# A nanobody against an HTH cro/C1-type protein

An aspartate sits in a loop at the heart of this site, with a strand tyrosine on one side and a helix proline on the other. It belongs to the target, an HTH cro/C1-type domain-containing protein from Eubacteriales. Structures and outcomes here all come from computer prediction, not from experiment.

Target sequence: MQKKEIIEITDYPIYYVDIMPVMEAKGISKNSLCRMTGIAYNALQRYCKSEIKRVDLDVISRICKALECDISEIIIKDED

Starting nanobody: QVQLVESGGGLVQAGGSLRLSCAASGSISRFYYLGWYRQAPGKQRDFLAVIRSSGSEIYADSVKGRFTISRDNAKNTAYLQMNSLKVEDTAVYYCAAYLGPDDGERYWGQGTQVTVSS

Co-folded model of the target and the binder:
Amino acid sequence: MQKKEIIEITDYPIYYVDIMPVMEAKGISKNSLCRMTGIAYNALQRYCKSEIKRVDLDVISRICKALECDISEIIIKDED
Amino acid sequence: QVQLVESGGGLVQAGGSLRLSCAASGSISRFYYLGWYRQAPGKQRDFLAVIRSSGSEIYADSVKGRFTISRDNAKNTAYLQMNSLKVEDTAVYYCAAYLGPDDGERYWGQGTQVTVSS
């Protein structure tokens, strides 16, 4: 009887969303970003506070377009 | 509680340089970001730069190329190197820290005055 081999990743990096510094650098308010992207204020607020663990790539694309930034500027690897 | 103490401000001639320091209580390696802001009399506080725990740096367009933010985790200190200073850079400069969404608050230092003379 062959044993099934399973590789488990147990120590992996955390990524988080952090758009607020880019907004401030560009002088774009949350209300303006909502108007530019069509994202509801409450949804955008969660992105600003890094409360999101799941992202809609369409939402991220709209934010990056509005802020004229790359995805790497708003999705950040938490370095321990 | 996080305490932030700025230093390095003062009087400097236009075209000159200054390096601001921000000493933090506690380990800065856990901060989502450290940043620098300034406020001139009668104006709102303006964003200048942040440095994230990842090491990424974000600058306001108005200071890009003249100002450089950095940090030294071993010394629990962030720095703002300011070059090619102009009279319009005259302001009180504030250090700020954001610990992340679990804390939810941005912490501020007391500020340090920078005065650029012509």

Numbering is sequential along each chain, with no antibody scheme. Substitutions are always in the binder, and each round is compared with the working design, the best so far.

## The loops around target Asp18 and Tyr16

Q: In round 1, CDR2's Arg52 salt-bridges target Asp18, hydrogen-bonds to the Asp18 and Glu73 backbones and rests on Ile76. Nearby Ser54 grazes target Ile76, Lys77 and Glu79, while CDR3's Pro101 lies against Lys49 and Ser50. What do Arg52Trp, Ser54Tyr and Pro101Tyr do?

A: Together they are predicted to be very harmful, and no reliable pose emerges. Lost charge pairing or aromatic crowding could be responsible.

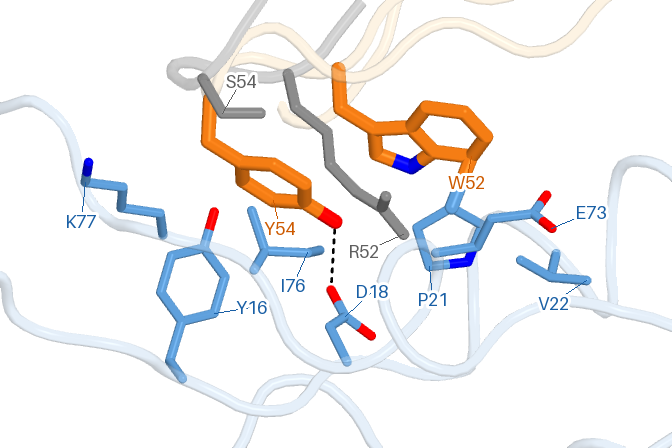
Arg52Trp and Ser54Tyr near target Asp18, Ile76 and Lys77, with old side chains gray, new ones orange and target residues blue. The close-ups each come from a single predicted structure, whose polar contacts are dashed; the description keeps to bonds found in a majority of the models.

Q: CDR1's Tyr32 leans on target Tyr16. How does round 2 fare, pairing Tyr32Phe with Arg52Tyr at the Asp18 salt bridge?

A: The pair is predicted to be harmful. The binder's placement is uncertain, so new contacts cannot be read.

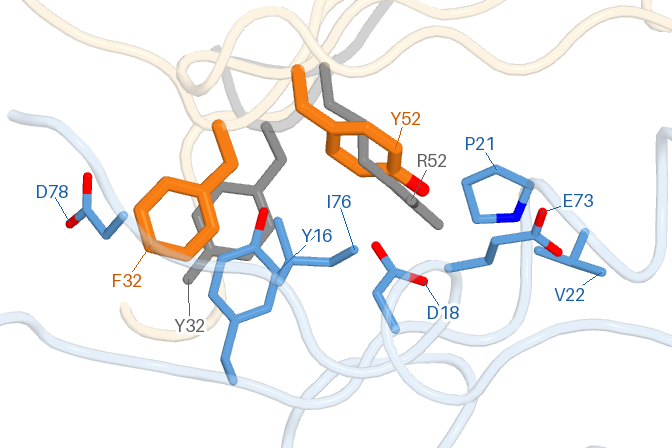
Arg52Tyr and Tyr32Phe with target Tyr16, Asp18 and Ile76.

Q: Round 3 replaces the same arginine and nothing else. What does Arg52Tyr do alone?

A: It is predicted to be harmful, again without a dependable pose. In this design, Asp18 probably needs the arginine as its positive partner.

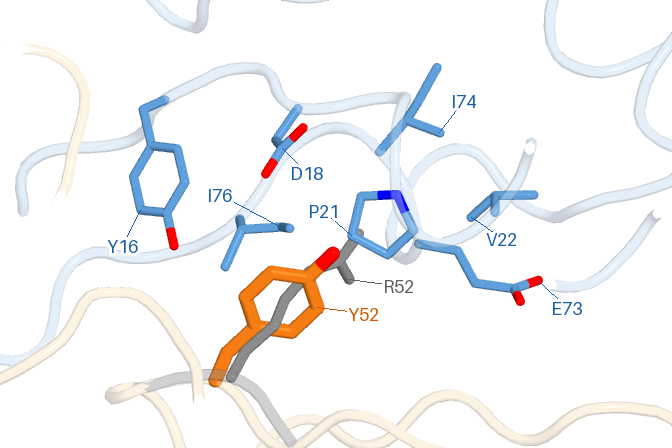
Arg52Tyr with target Asp18, Glu73 and Ile76.

Q: Round 4 turns to Pro101, which lies against target Lys49 and Ser50. What comes of Pro101Arg?

A: This substitution is predicted to be helpful and enters the working design. Arg101 packs against target Tyr16 and Ser50 and hydrogen-bonds to Ser50, so reach and hydrogen bonding likely explain the gain. Binder Tyr33 also gains packing and a hydrogen bond with Asp18, though binder Lys64 nears the like-charged target Lys26.

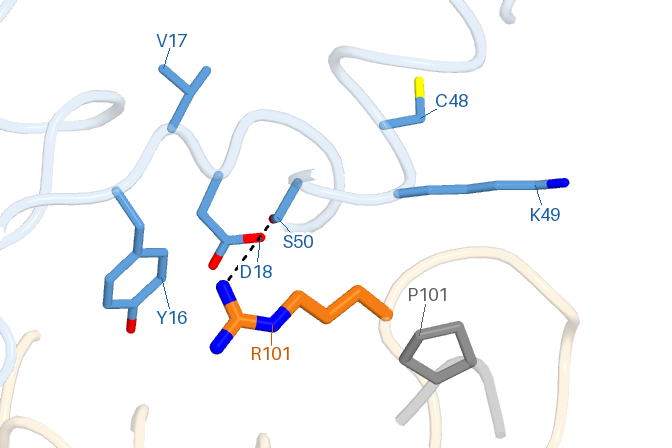
Pro101Arg with target Tyr16, Lys49 and Ser50, the old binder laid onto the new pose.

Q: Binder Tyr32 now has no steady contact, while Arg52 still holds target Asp18. What happens in round 5, with Tyr32Asp and Arg52Tyr?

A: The combination is predicted to be very harmful and yields no trustworthy pose. Removing a positive charge while adding a negative one may suit this acidic patch poorly.

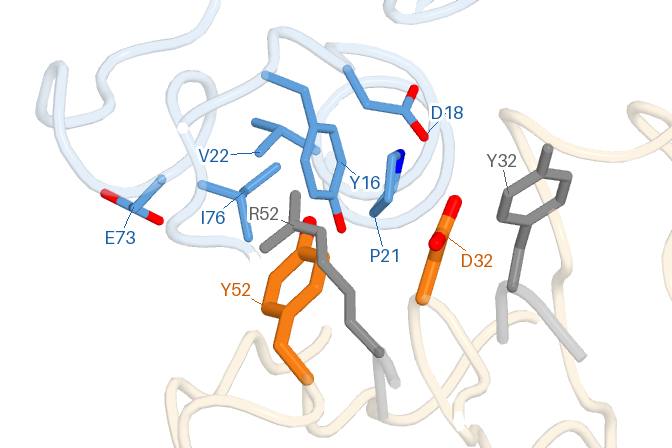
Arg52Tyr and Tyr32Asp with target Tyr16, Asp18 and Ile76.

## CDR2 and the target's C-terminal stretch

Q: Binder Tyr32 remains unengaged, Ser54 skims target Ile76, Lys77 and Glu79, and CDR3's Tyr98 brushes Glu24. How does round 6 go, with Tyr32Asp, Ser54Asn and Tyr98Arg?

A: The set is predicted to be helpful and is carried forward. Asn54 hydrogen-bonds to the target Lys77 backbone and packs against Glu79, whereas Asp32 and Arg98 find no steady partner. Binder Asp102 gains hydrogen bonds to target Ser50, and binder Val50 loses touch with Pro21. The amide's backbone bond plausibly contributes, but is not tested alone.

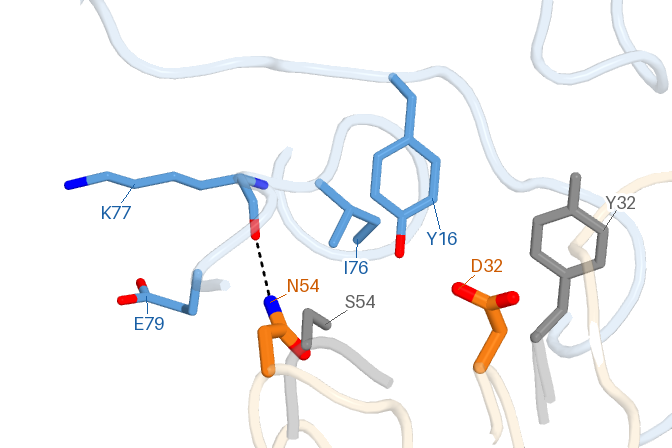
Ser54Asn and Tyr32Asp with target Tyr16, Ile76, Lys77 and Glu79.

Q: Binder Arg52 still engages target Asp18, Glu73 and Ile76, and CDR2's Ser56 has no lasting contact. What follows from Arg52Tyr with Ser56Leu in round 7?

A: These are predicted to be helpful, and both join the working design. Tyr52 hydrogen-bonds to Asp18 and packs against it and Ile76, while Leu56 and binder Ile58 settle on Glu73. Binder Arg98 now salt-bridges Asp18, as Tyr33 loses its hold there and Asp102 loses its bond to the Ser50 backbone. Tyrosine may work this time because another arginine supplies the charge, though Leu56 could also account for the gain.

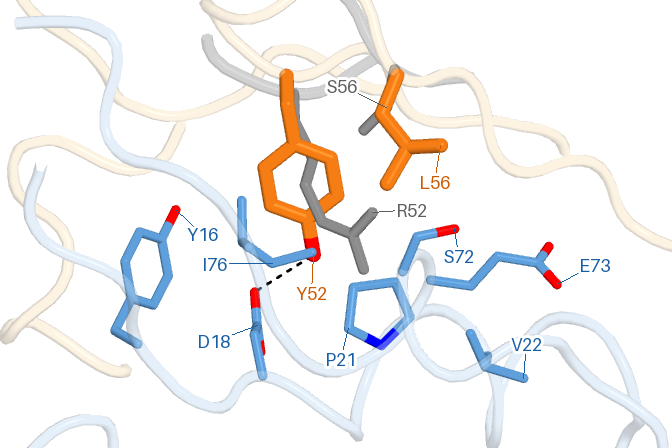
Arg52Tyr and Ser56Leu with target Asp18, Glu73 and Ile76.

Q: Binder Tyr52 spans target Asp18 and Ile76, and CDR3's Asp102 only just reaches Ser50. What does round 8 bring, with Tyr52Pro and Asp102Thr?

A: The change is predicted to be very harmful, leaving the pose unresolved. Proline cannot donate the tyrosine's hydrogen bond and may distort CDR2, although Thr102 could share the blame.

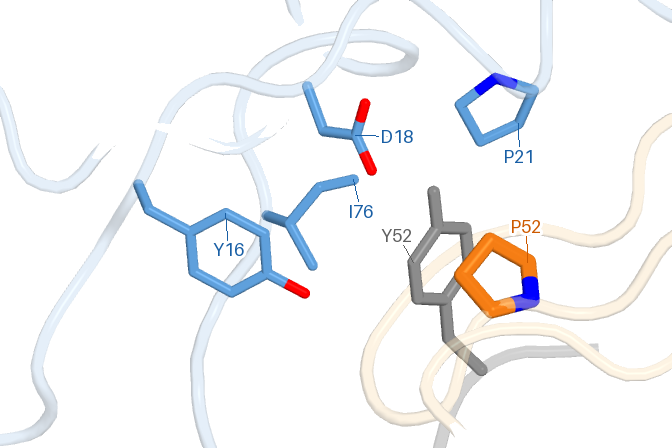
Tyr52Pro with target Tyr16, Asp18, Pro21 and Ile76.

Q: Alongside Tyr52 on target Asp18 and Ile76, binder Leu56 covers Glu73, and Ile58 covers Pro21, Val22 and Glu73. How does round 9 turn out, with Tyr52Asn, Leu56Ile and Ile58Leu?

A: The trio is predicted to be very harmful, with no credible pose. Losing the ring while changing the branching of its neighbours may spoil a close fit.

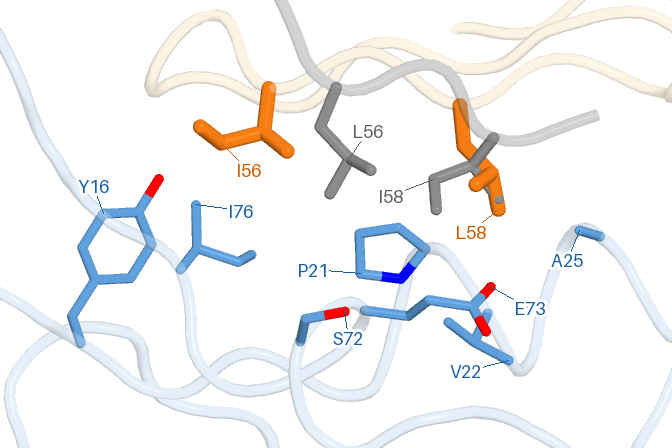
Ile58Leu and Leu56Ile with target Pro21, Val22 and Glu73.

## CDR1, CDR3 and the acidic surface

Q: CDR1's Tyr33 now only grazes target Asp18 and Pro21, and CDR3's Glu105 has no steady contact. What do Tyr33Arg and Glu105Asp do in round 10?

A: They are predicted to be helpful and are both kept. Arg33 salt-bridges Asp18 and packs against Pro21, while Asp105 stays unengaged. The new charge pair is the likelier cause, apparently outweighing some costs: binder Asp103 approaches Asp18, Ile58 leaves Glu73, and binder Arg106 loses its salt bridge to Glu24.

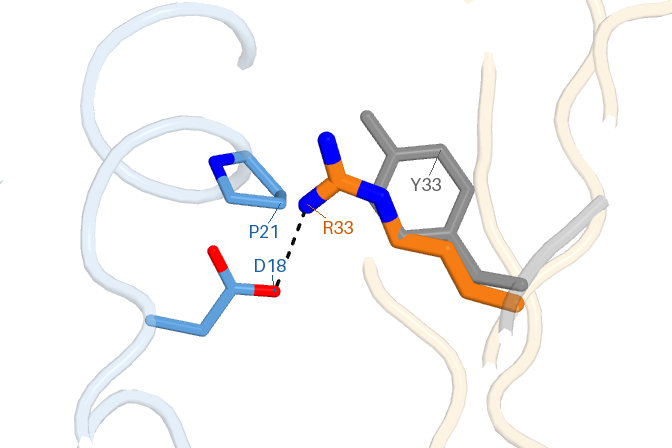
Tyr33Arg with target Asp18 and Pro21.

Q: Binder Arg101 now lies on target Tyr16, bonds to Ser50 through a backbone hydrogen bond and salt-bridges Asp78. Tyr52 holds Asp18 and Ile76, and CDR2's Tyr59 brushes Ala25. What about Tyr52Leu, Tyr59Asn and Arg101Pro in round 11?

A: This group is predicted to be very harmful, and the binder cannot be placed reliably. Undoing round 4's gain probably matters, as may losing the hydroxyl of Tyr52.

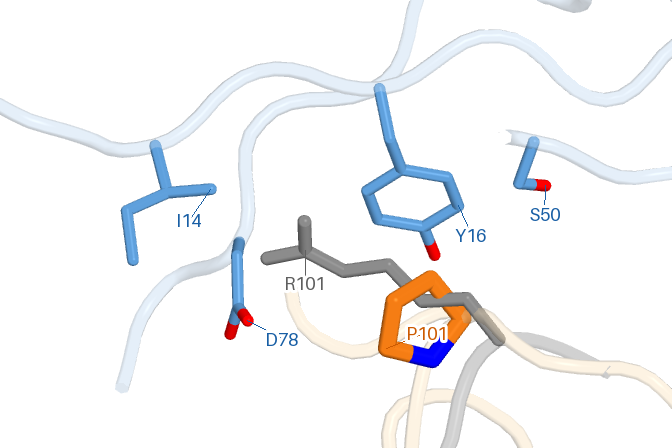
Arg101Pro with target Ile14, Tyr16, Ser50 and Asp78.

Q: With binder Leu56 on target Glu73 and Arg101 at Tyr16, Ser50 and Asp78, how does round 12 fare with Leu56Val and Arg101Asp?

A: Here the pair is predicted to be very harmful, with no firm pose. Asp101 could repel Asp78, and the shorter valine may miss Glu73.

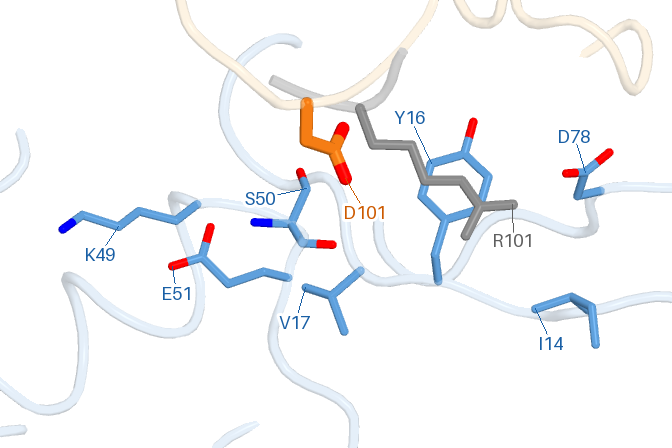
Arg101Asp with target Tyr16, Ser50 and Asp78, the variant laid onto the earlier design's pose.

Q: CDR1's Arg30 skims target Asp80, and CDR3's Asp103 sits near the like-charged Asp18. What changes in round 13, with Arg30Thr and Asp103Glu?

A: These are predicted to be harmless but bring no gain, so the working design stands. Thr30 makes no steady contact, and Glu103 reaches target Met20 while staying near Asp18. Little is likely lost at the interface's edge, and the charge conflict remains.

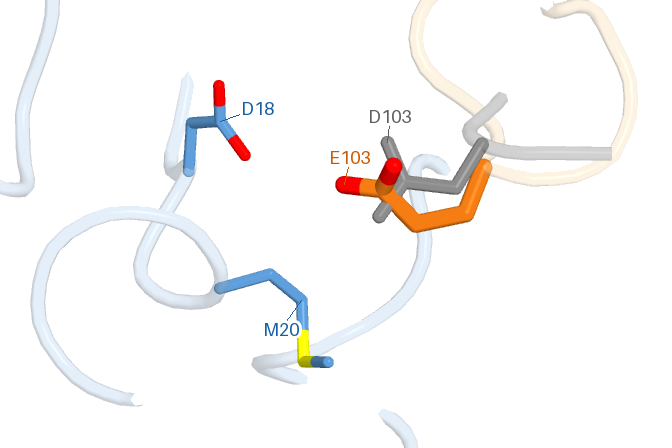
Asp103Glu with target Asp18 and Met20.

Q: Binder Arg33 engages target Asp18 and Pro21, and Asn54 bonds to the Lys77 backbone. What results from Arg33Glu and Asn54Glu in round 14?

A: Making both is predicted to be very harmful, and no convincing pose is found. The glutamates would lie near target Asp18 and Glu79, so repulsion is a reasonable guess.

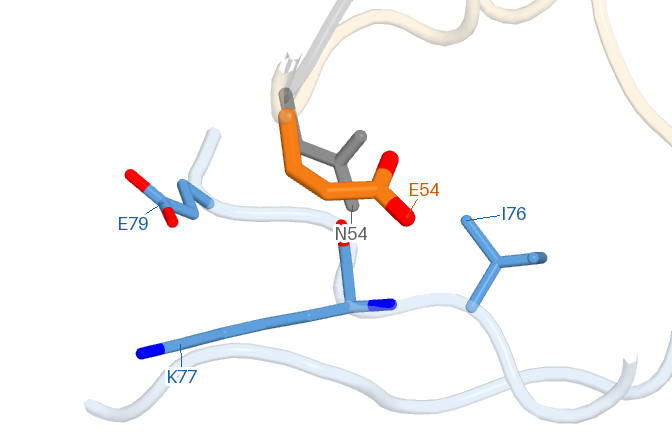
Asn54Glu with target Ile76, Lys77 and Glu79, the variant laid onto the earlier design's pose.

## Binder position 52 and its surroundings

Q: Binder Tyr52 bonds to target Asp18 and packs against it and Ile76, with Asp103 close to Asp18. How does round 15 go, with Tyr52Gln and Asp103Ser?

A: The pair is predicted to be harmful. Gln52 keeps the hydrogen bond and the Ile76 contact but stops packing on Asp18, and Ser103 ends the charge conflict. Other binder residues gain contacts with target Tyr16, Glu24 and Ser50, yet Asp32 loses Tyr16, Ile58 loses Val22 and Asp61 loses Ala25. The ring may help seat the whole binder.

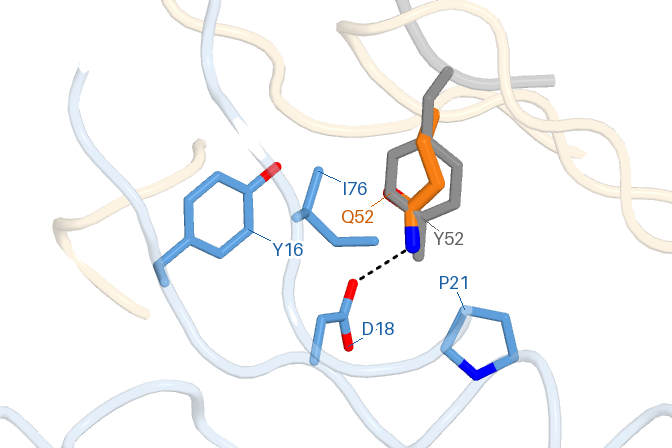
Tyr52Gln with target Tyr16, Asp18, Pro21 and Ile76.

Q: Binder Tyr52 holds target Asp18 and Ile76, and Asn54 holds the Lys77 backbone. What if round 16 restores the starting residues, with Tyr52Arg and Asn54Ser?

A: The reversal is predicted to be very harmful. Arg52 regains its salt bridge and backbone bond to Asp18, but Ser54 merely grazes Glu79. Binder Tyr37 and Arg106 gain contacts with Glu24 and Asp103 moves off Asp18, while Asp61 loses Ala25. With Arg33 and Arg98 present, another arginine may be redundant, and the lost backbone bonds may be costly. The contacts do not fully explain so large a drop.

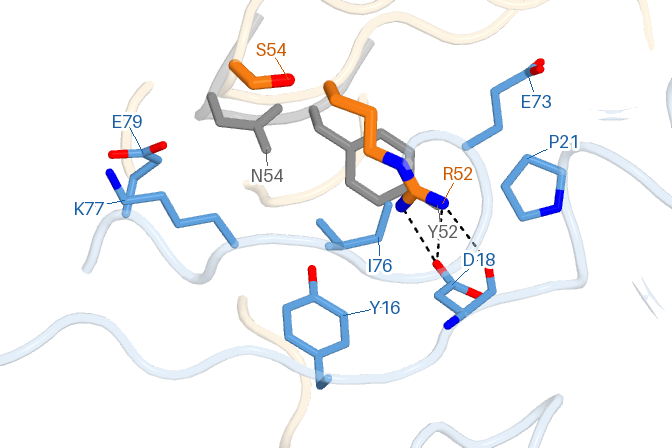
Tyr52Arg and Asn54Ser with target Asp18, Ile76, Lys77 and Glu79.

## What this target wants

The best design comes from round 10 and carries Tyr32Asp, Tyr33Arg, Arg52Tyr, Ser54Asn, Ser56Leu, Tyr98Arg, Pro101Arg and Glu105Asp. It is predicted to be far better than the start, with a confidently modelled interface.

Final nanobody: QVQLVESGGGLVQAGGSLRLSCAASGSISRFDRLGWYRQAPGKQRDFLAVIYSNGLEIYADSVKGRFTISRDNAKNTAYLQMNSLKVEDTAVYYCAARLGRDDGDRYWGQGTQVTVSS

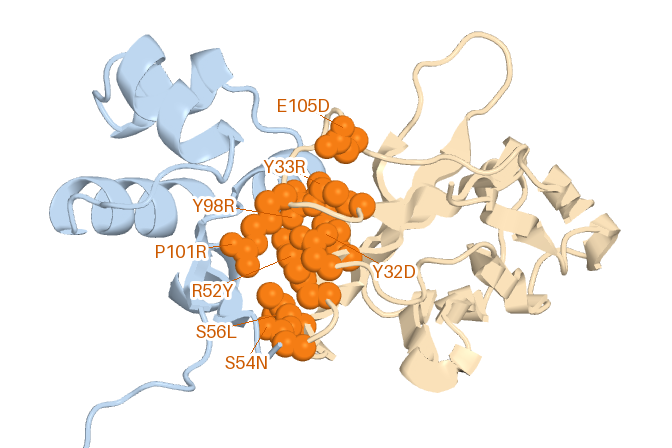
The whole final complex, target pale blue and binder pale orange, with side chains that differ from the start as orange spheres.

The predictions favor positive partners for target Asp18, here binder Arg33 and Arg98. With that charge supplied, they favor tyrosine at binder position 52, bonding to Asp18 and covering Ile76. Arginine at 101, the only gain shown in isolation, spans target Tyr16, Ser50 and Asp78.

Around this core, the favored design uses Asn54 for the target Lys77 backbone and Leu56 for the Glu73 side chain. Nonpolar binder Phe47, Val50 and Ile58 cover the helix from Pro21 to Ala25, while Asp32, Tyr37 and Asp61 hydrogen-bond to target Tyr16, Glu24 and the Ala25 backbone, respectively.

Binder positions 30 and 103 appear more forgiving. Mostly on the evidence of combined substitutions, the predictions disfavor acids at 33, 54 and 101, reshaping the side chains at 56 and 58, giving up the established Tyr52 ring, and leaving Asp18 without a positive partner.